# Mutating a minibinder against a bacterial DUF2202 protein

The target is a bacterial DUF2202 domain-containing protein. Its sequence, which may represent one domain of the protein, is: MNELTDAEIAALHEALDDEYRAWATYDQVLADFGEVRPFSNIREAEARHIEALRTLFTRYGLPVPENPWPGRVDLYDSLRDACKAGVAAEIANGAMYDRLLEASRRDDILAVLRNLRDASQQRHLPAFRRCAQGSPGGRGGAGRHRGGRERA

The binding site is mostly helical and mixes charged and polar side chains with nonpolar ones. The starting design, a 76-residue minibinder, is: MSPLLRKYLEAIKELISVKDSASDEQLIYMYAQAVKDFDNDDDDDDDDDPDYRAVNQIIYAMKRIVQEVMERRRRR

The predicted pose of the binder on its target:
């Protein structure tokens, strides 16, 4: 089994950093506005995605960097603005993975990166689009009492 | 036992059964597949089903198993 190329190492670091930033961004939104979908479930998905990437670091003997983003992410004036930012972030995440998938032919790296791209494009992006169009919190456009407020 | 919870209990049971004989790549694949499956199964809009929390804990346990086995193999 050959060691990773510089391009493969850079791809793993870029993927992990982007997932770290997404987690910290969504965590900050939840702190500011209360526990609310789609941020609450997507933050947990990002945490699972981070651990899948960290497993690749362990596989290849790479030191795992800490998440540098808590306390260093953008703040939003409303959930709707945060949802619009989520749309933009997930579009960029998809474009990132399309590029990073060119960096390796290793089956384990490809499986993880494809799965993360698919979650972003097939699950997260549509959820943020619905939220950005005025339905934050998953109540079909009406606010809920628990943890969140609708700010359409 | 719900079908959701049974699915992931069976996944970790299979992982445990092969952990000492499967390759690192196979272990990573099994773990990554569980993550992918739950990304797809987490299709709730406003349901806070406690089974989702339990499944999430199972997936983290799978990660810990895979990581421990790989780290042990690297020390040999």
């Amino acid at each position: 089994m050959n060691e990773l190329t510089d391009a493969e190492i850079a791809a793993l670091h870029e993927a992990l950093d982007d997932e770290y930033r997404a987690w910290a961004t969504y965590d900050q939104v939840l702190a500011d506005f209360g526990e609310v979908r789609p941020f609450s479930n997507i933050r947990e998905a990002e945490a699972r995605h981070i651990e899948a990437l960290r497993t690749l670091f362990t596989r290849y003997g790479l030191p795992v960097p800490e998440n540098p983003w808590p306390g260093r992410v953008d703040l939003y004036d409303s959930l709707r603005d945060a949802c619009k930012a989520g749309v933009a972030a997930e579009i960029a995440n998809g474009a990132m993975y399309d590029r990073l998938l060119e960096a390796s032919r290793r089956d384990d790296i490809l499986a993880v990166l494809r799965n993360l791209r698919d979650a972003s494009q097939q699950r997260h992006l549509p959820a943020f689009r619905r939220c950005a169009q005025g339905s934050p919190g998953g109540r079909g456009g009406a606010g809920r009492h628990r943890g969140g407020r609708e700010r359409a | 036992m719900s079908p959701l919870l049974r699915k992931y209990l069976e996944a970790i049971k299979e992982l445990i059964s092969v952990k000492d004989s499967a390759s690192d790549e196979q272990l990573i694949y099994m773990y990554a597949q569980a993550v992918k499956d739950f990304d797809n199964d987490d299709d709730d809009d406003d349901d806070d089903d406690p089974d989702y929390r339990a499944v999430n804990q199972i997936i983290y346990a799978m990660k810990r198993i895979v990581q421990e086995v790989m780290e042990r193999r690297r020390r040999r």

The binder's second and third helices lie against the target's stretch from R48 to R59. The second helix also reaches target N115, D118 and R123, while the aspartate-rich loop between these helices meets target R37.

Each mutant is made from the best design so far and compared with it. All structures and binding changes here are computational predictions, unconfirmed by measurement.

1. Changing Y to I at position 60 leaves predicted affinity about the same. The tyrosine, in the binder's third helix, rests against target E51, whereas isoleucine finds no lasting partner. New contacts elsewhere, including binder V35 against target R48, may offset the loss. The starting design stays.

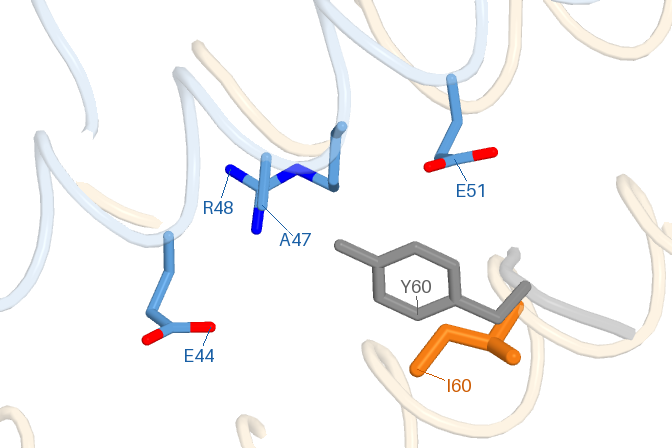
Y to I at position 60 near target E44, A47, R48 and E51, with the old side chain gray, the new one orange and target residues blue. In every panel, a dashed line is a polar contact in that particular model; the description keeps to bonds found in a majority of the models.

2. With D to E at position 44, the mutant scores level with the starting design and is not kept. This loop residue loses its salt bridge and packing with target R37 but retains a backbone hydrogen bond to it. The salt bridge may be worth little, as is common for ion pairs exposed to water.

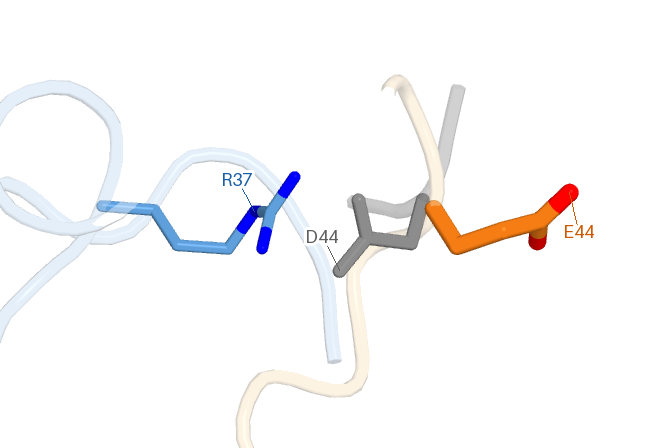
D to E at position 44, beside target R37.

3. Combining E to I at position 25, Y to D at position 31 and D to E at position 48 ranks far worse, and the mutant is discarded. No reliable bound arrangement emerges. Beforehand, binder Y31 in the second helix lies against target E51 and A52, so aspartate would replace a broad ring with a negative charge near another. That is a plausible cause, but the other mutations may contribute.

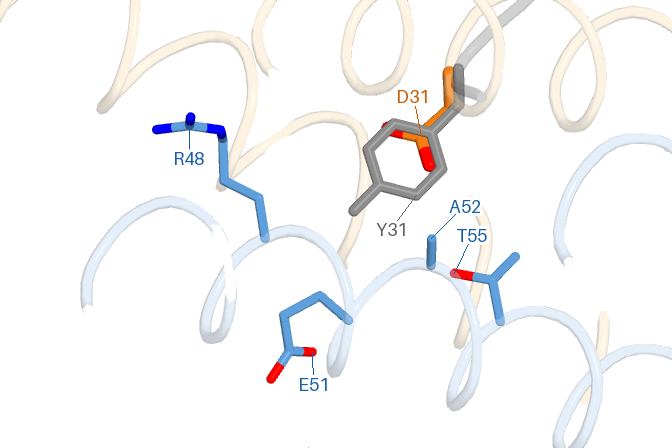
Y to D at position 31, overlaid on the earlier pose, with target R48, E51, A52 and T55.

4. Mutating K to E at position 36, D to S at position 39 and D to E at position 43 sharply decreases predicted affinity. The mutant cannot be placed with confidence and is dropped. In the starting design's second helix, K36 forms a salt bridge with target D118, and binder D39 forms one with target R48 while hydrogen bonding to target H49. Disrupting both could explain the decrease.

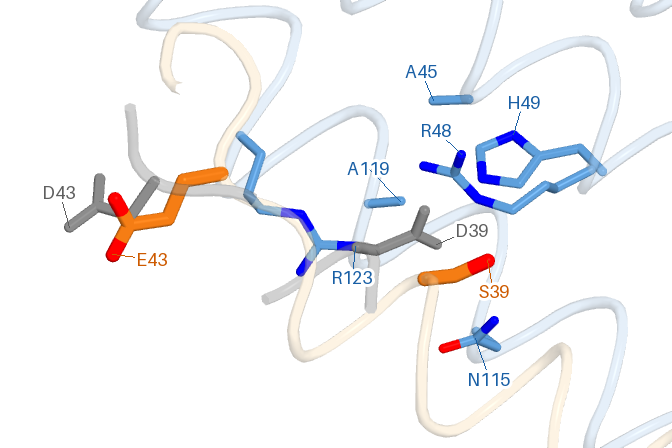
D to S at position 39 and D to E at position 43, with target R48, H49, N115 and R123.

5. A change of N to S at position 40 makes no appreciable difference to the ranking. Both residues only graze target R123 from the second helix, so there seems little to gain or lose. Asparagine stays.

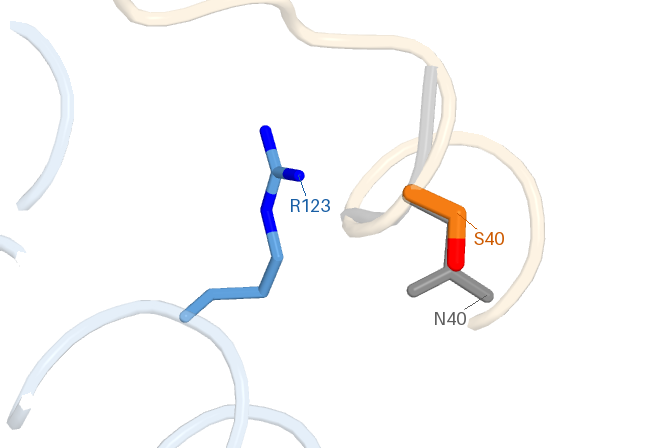
N to S at position 40, next to target R123.

6. The mutant with I to D at position 28, D to Y at position 45 and E to T at position 71 is far inferior by the score and is rejected. Its binding geometry is uncertain. Binder I28 normally nestles against target T55, L56 and R59, where a charged aspartate would probably be costly to bury. However, binder D45 and E71 also touch the target, at R37 and T58 respectively, so the cause is not isolated.

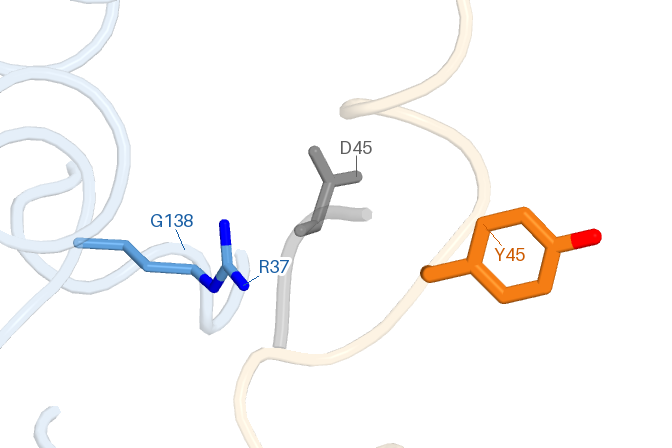
D to Y at position 45, superimposed on the earlier pose, with target R37 and G138.

7. Together, Y to I at position 31, D to E at position 46 and Q to S at position 67 are predicted to weaken binding. Isoleucine only brushes target A52, giving up the ring's packing there and against target E51. The salt bridge from binder K36 to target D118 also disappears. A new backbone hydrogen bond from binder E46 to target R37 apparently cannot compensate, and none of the mutations is retained.

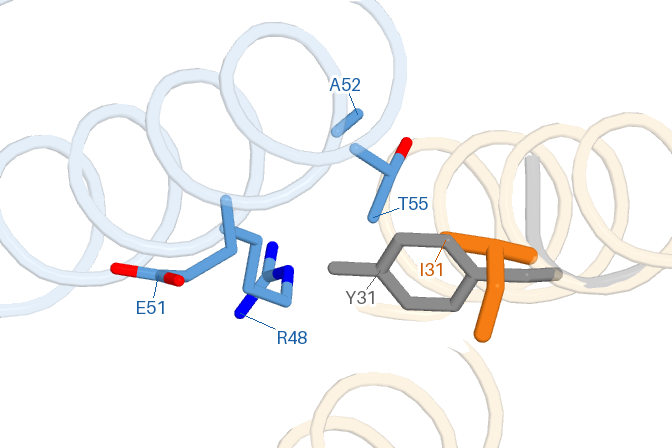
Y to I at position 31, facing target R48, E51, A52 and T55.

8. On its own, Y to E at position 31 scores far below the starting design and is set aside. Glutamate hydrogen bonds to target T55 but loses the packing against target E51 and A52. Binder I28 also loses contact with target T55, and binder K36 its salt bridge. This single mutation shows that position 31 matters to the prediction. The aspartate and isoleucine mutants are consistent with a preference for a large ring.

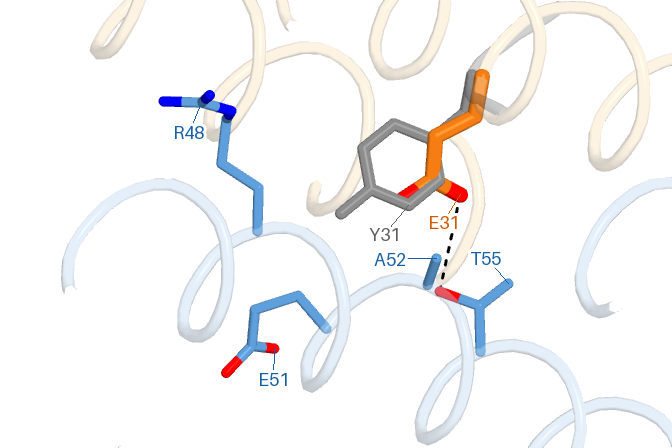
Y to E at position 31, among target R48, E51, A52 and T55.

9. With D to L at position 47, predicted affinity increases. The loop aspartate hardly reaches target R37, whereas leucine settles against target S40, N41 and E44. Even polar residues offer carbon surfaces for packing, and leucine probably uses these without bringing a negative charge to target E44. Binder Y52 and Y60 also gain contacts with target R48, while binder I59 loses its own. This mutant becomes the best design so far.

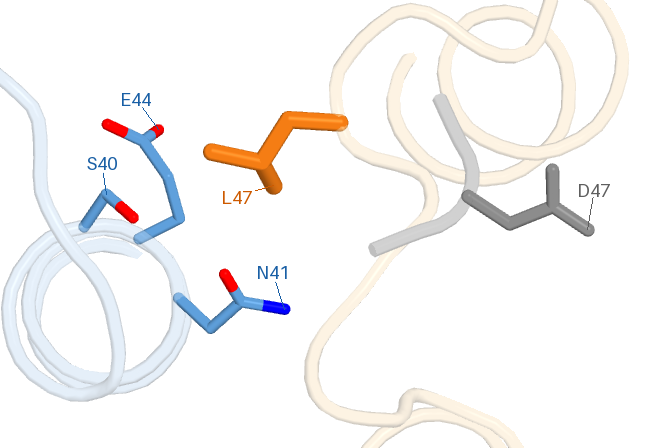
D to L at position 47, with the old binder laid onto the new pose beside target S40, N41 and E44.

10. Changing N to W at position 40 ranks about equally with the best design so far. Tryptophan trades a marginal contact with target R123 for packing against target R146, and the binder shifts. Salt bridges are both made and broken, suggesting a rearrangement without net benefit. The mutation is not adopted.

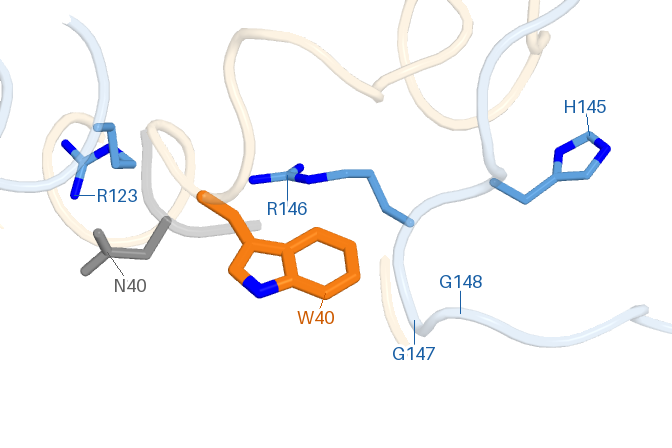
N to W at position 40, with target R123, H145 and R146.

11. The mutation Y to H at position 60 is inferior by the score, so tyrosine stays. Binder Y60 now lies against both R48 and E51 of the target, and the smaller histidine holds neither contact. Isoleucine is tolerated here in the starting design, so the tyrosine may matter more once binder L47 is present, or histidine may simply suit the position less.

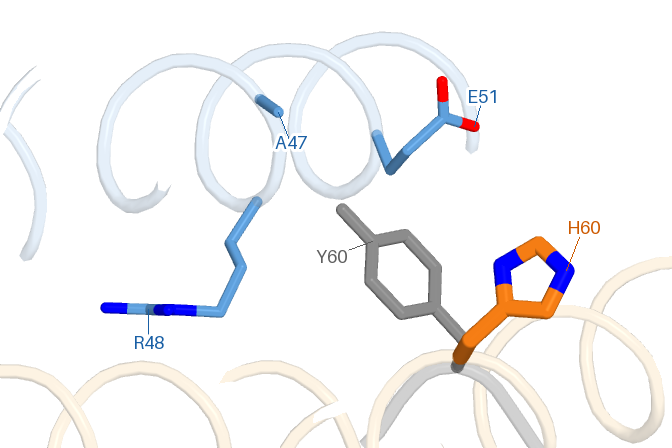
Y to H at position 60, near target A47, R48 and E51.

12. After S to A at position 17, predicted affinity is essentially unchanged. This position is in the binder's first helix, and neither residue makes a persistent target contact, which fits the neutral result. Serine is retained.

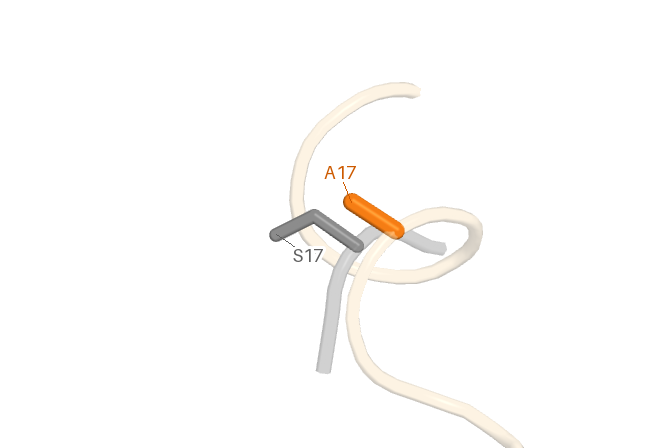
S to A at position 17, with no target residue close enough to draw.

13. A mutant carrying D to E at position 24, Q to M at position 67 and R to A at position 74 scores on a par with the best design so far and is not kept. Binder E24 adds a salt bridge to target R59. In the third helix, M67 gives up a hydrogen bond to target T58 but lies against target T55 and T58, while binder A74 sheds only glancing contacts. These effects may cancel, or each may be small.

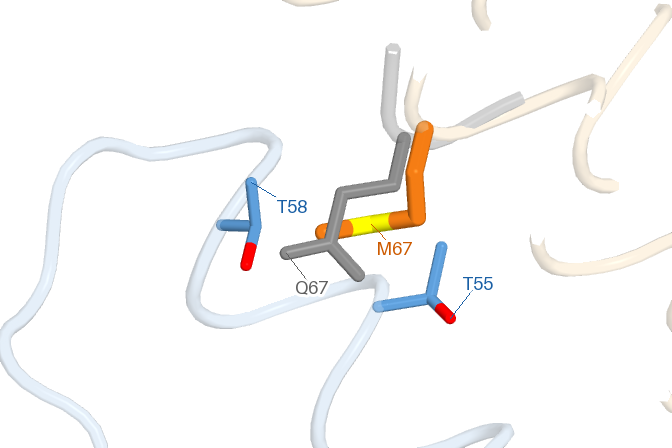
Q to M at position 67, alongside target T55 and T58.

14. Exchanging K to R at position 36 is predicted to leave binding much as it is. Arginine preserves the salt bridge with target D118 and the packing against target N115, adding a hydrogen bond to the latter. Either positive side chain appears adequate, and the extra contacts bring no clear reward. Lysine remains.

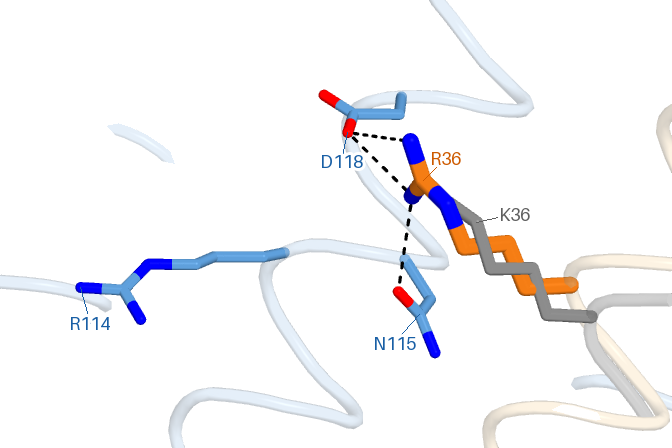
K to R at position 36, with target R114, N115 and D118.

15. With E to N at position 25, K to Q at position 36 and Q to Y at position 67, the mutant ranks far worse and is discarded. Binder N25 and Q36 make hydrogen bonds, but the salt bridges to target R59 and D118 are gone. Binder Y67 also lacks glutamine's hydrogen bond to target T58. These losses together may outweigh any relief from removing a negative charge near target D108.

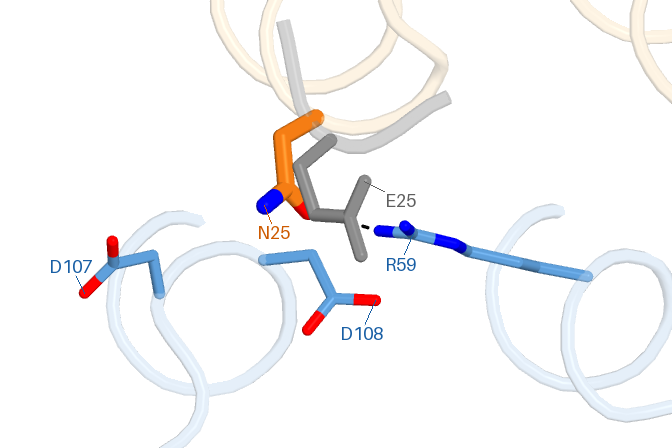
E to N at position 25, near target R59, D107 and D108.

16. The single mutation D to K at position 39 is predicted to weaken binding greatly, and no dependable pose is found. The aspartate pairs with target R48, hydrogen bonds to target H49 and makes a backbone hydrogen bond with target R123. A longer, positive side chain probably fits poorly and is repelled by these arginines. Aspartate stays.

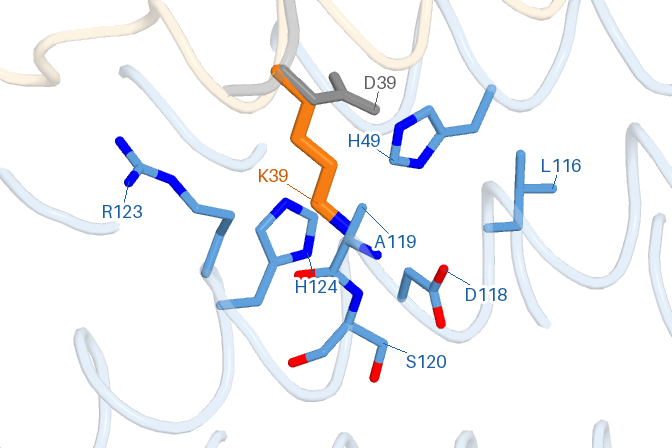
D to K at position 39, overlaid on the earlier pose, with target H49, D118, A119, R123 and H124.

17. Combining K to E at position 36, D to E at position 42 and R to T at position 74 scores far below the best design so far. Binder E36 still touches target N115 but now puts a like charge beside target D118. Binder E42 keeps the salt bridge to target R48 and loses the backbone hydrogen bond to target R123, while binder T74 has no lasting contact. Repulsion at position 36 would fit the earlier mutants, though it is never tested alone. This mutant is dropped.

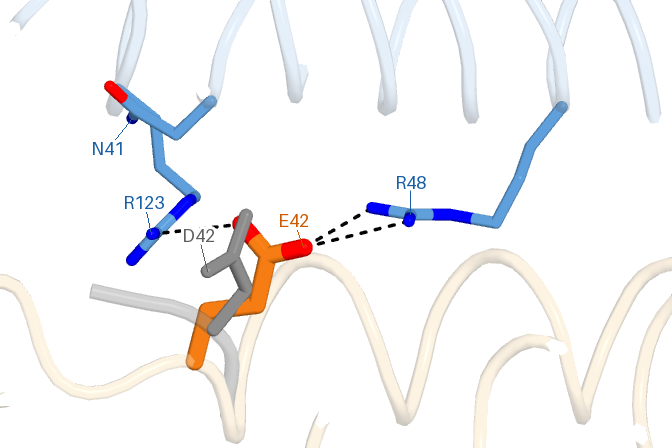
D to E at position 42, with target N41, R48 and R123.

18. The mutant with Y to V at position 29, D to L at position 42 and D to F at position 43 is superior by the score and becomes the best design so far. In the loop, F43 replaces a salt bridge to target R123 with packing against target I42, R123, H124 and A127, plus a backbone hydrogen bond to target N41. Binder V29 meets target D107, whereas binder L42 gives up the aspartate's contacts. Binder K36 and D39 also lose their salt bridges. Covering a partly nonpolar patch with the phenylalanine ring may outweigh these losses, but the three mutations share the credit.

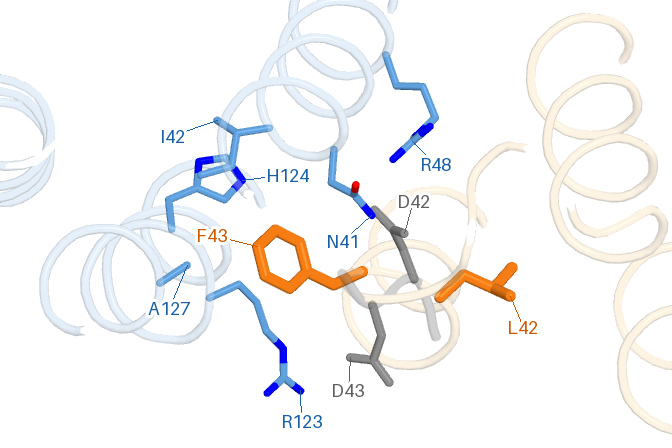
D to F at position 43 and D to L at position 42, with target N41, I42, R48, R123, H124 and A127.

19. Changing N to K at position 40 leaves the ranking about the same, and the mutation is not kept. Lysine loses the hydrogen bond that asparagine now makes to target R123. Binder D39 regains its salt bridge with target R48, while binder N56 loses its hydrogen bond to that arginine, so the changes appear to balance.

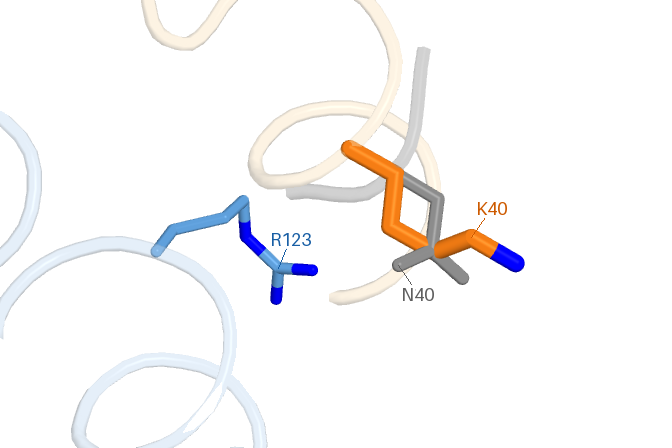
N to K at position 40, beside target R123.

The best design overall is mutant 18, which ranks far better than the start and has a confidently predicted interface. It carries Y to V at position 29, D to L at position 42, D to F at position 43 and D to L at position 47.

Its sequence is: MSPLLRKYLEAIKELISVKDSASDEQLIVMYAQAVKDFDNDLFDDDLDDPDYRAVNQIIYAMKRIVQEVMERRRRR

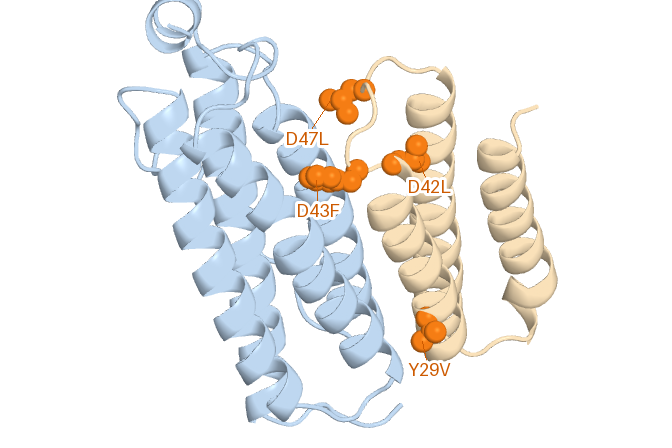
The final complex, with the target pale blue, the binder pale orange and side chains that differ from the start as orange spheres.

Against this target, the predictions favor two contacting helices joined by a loop that supplies nonpolar packing. The clearest gain comes from leucine at binder position 47, against target S40, N41 and E44. Phenylalanine at position 43, against target I42, R123, H124 and A127, is favored in combination with binder V29 and L42.

On the binder's helices, the predictions favor tyrosine at position 31 over target A52, aspartate at position 39 beside target H49, and, with L47 in place, tyrosine at position 60 against target R48 and E51. Combined mutations suggest, less directly, a hydrophobic residue at position 28 and a positive one at position 36, although the latter's salt bridge is absent from the final model. Binder positions 17, 40 and 44 tolerate the substitutions tried.

The predictions disfavor an acid at binder position 31 and lysine at position 39, and probably acids at positions 28 and 36. An added hydrogen bond or salt bridge does not reliably increase predicted affinity, particularly when it comes at the expense of packing.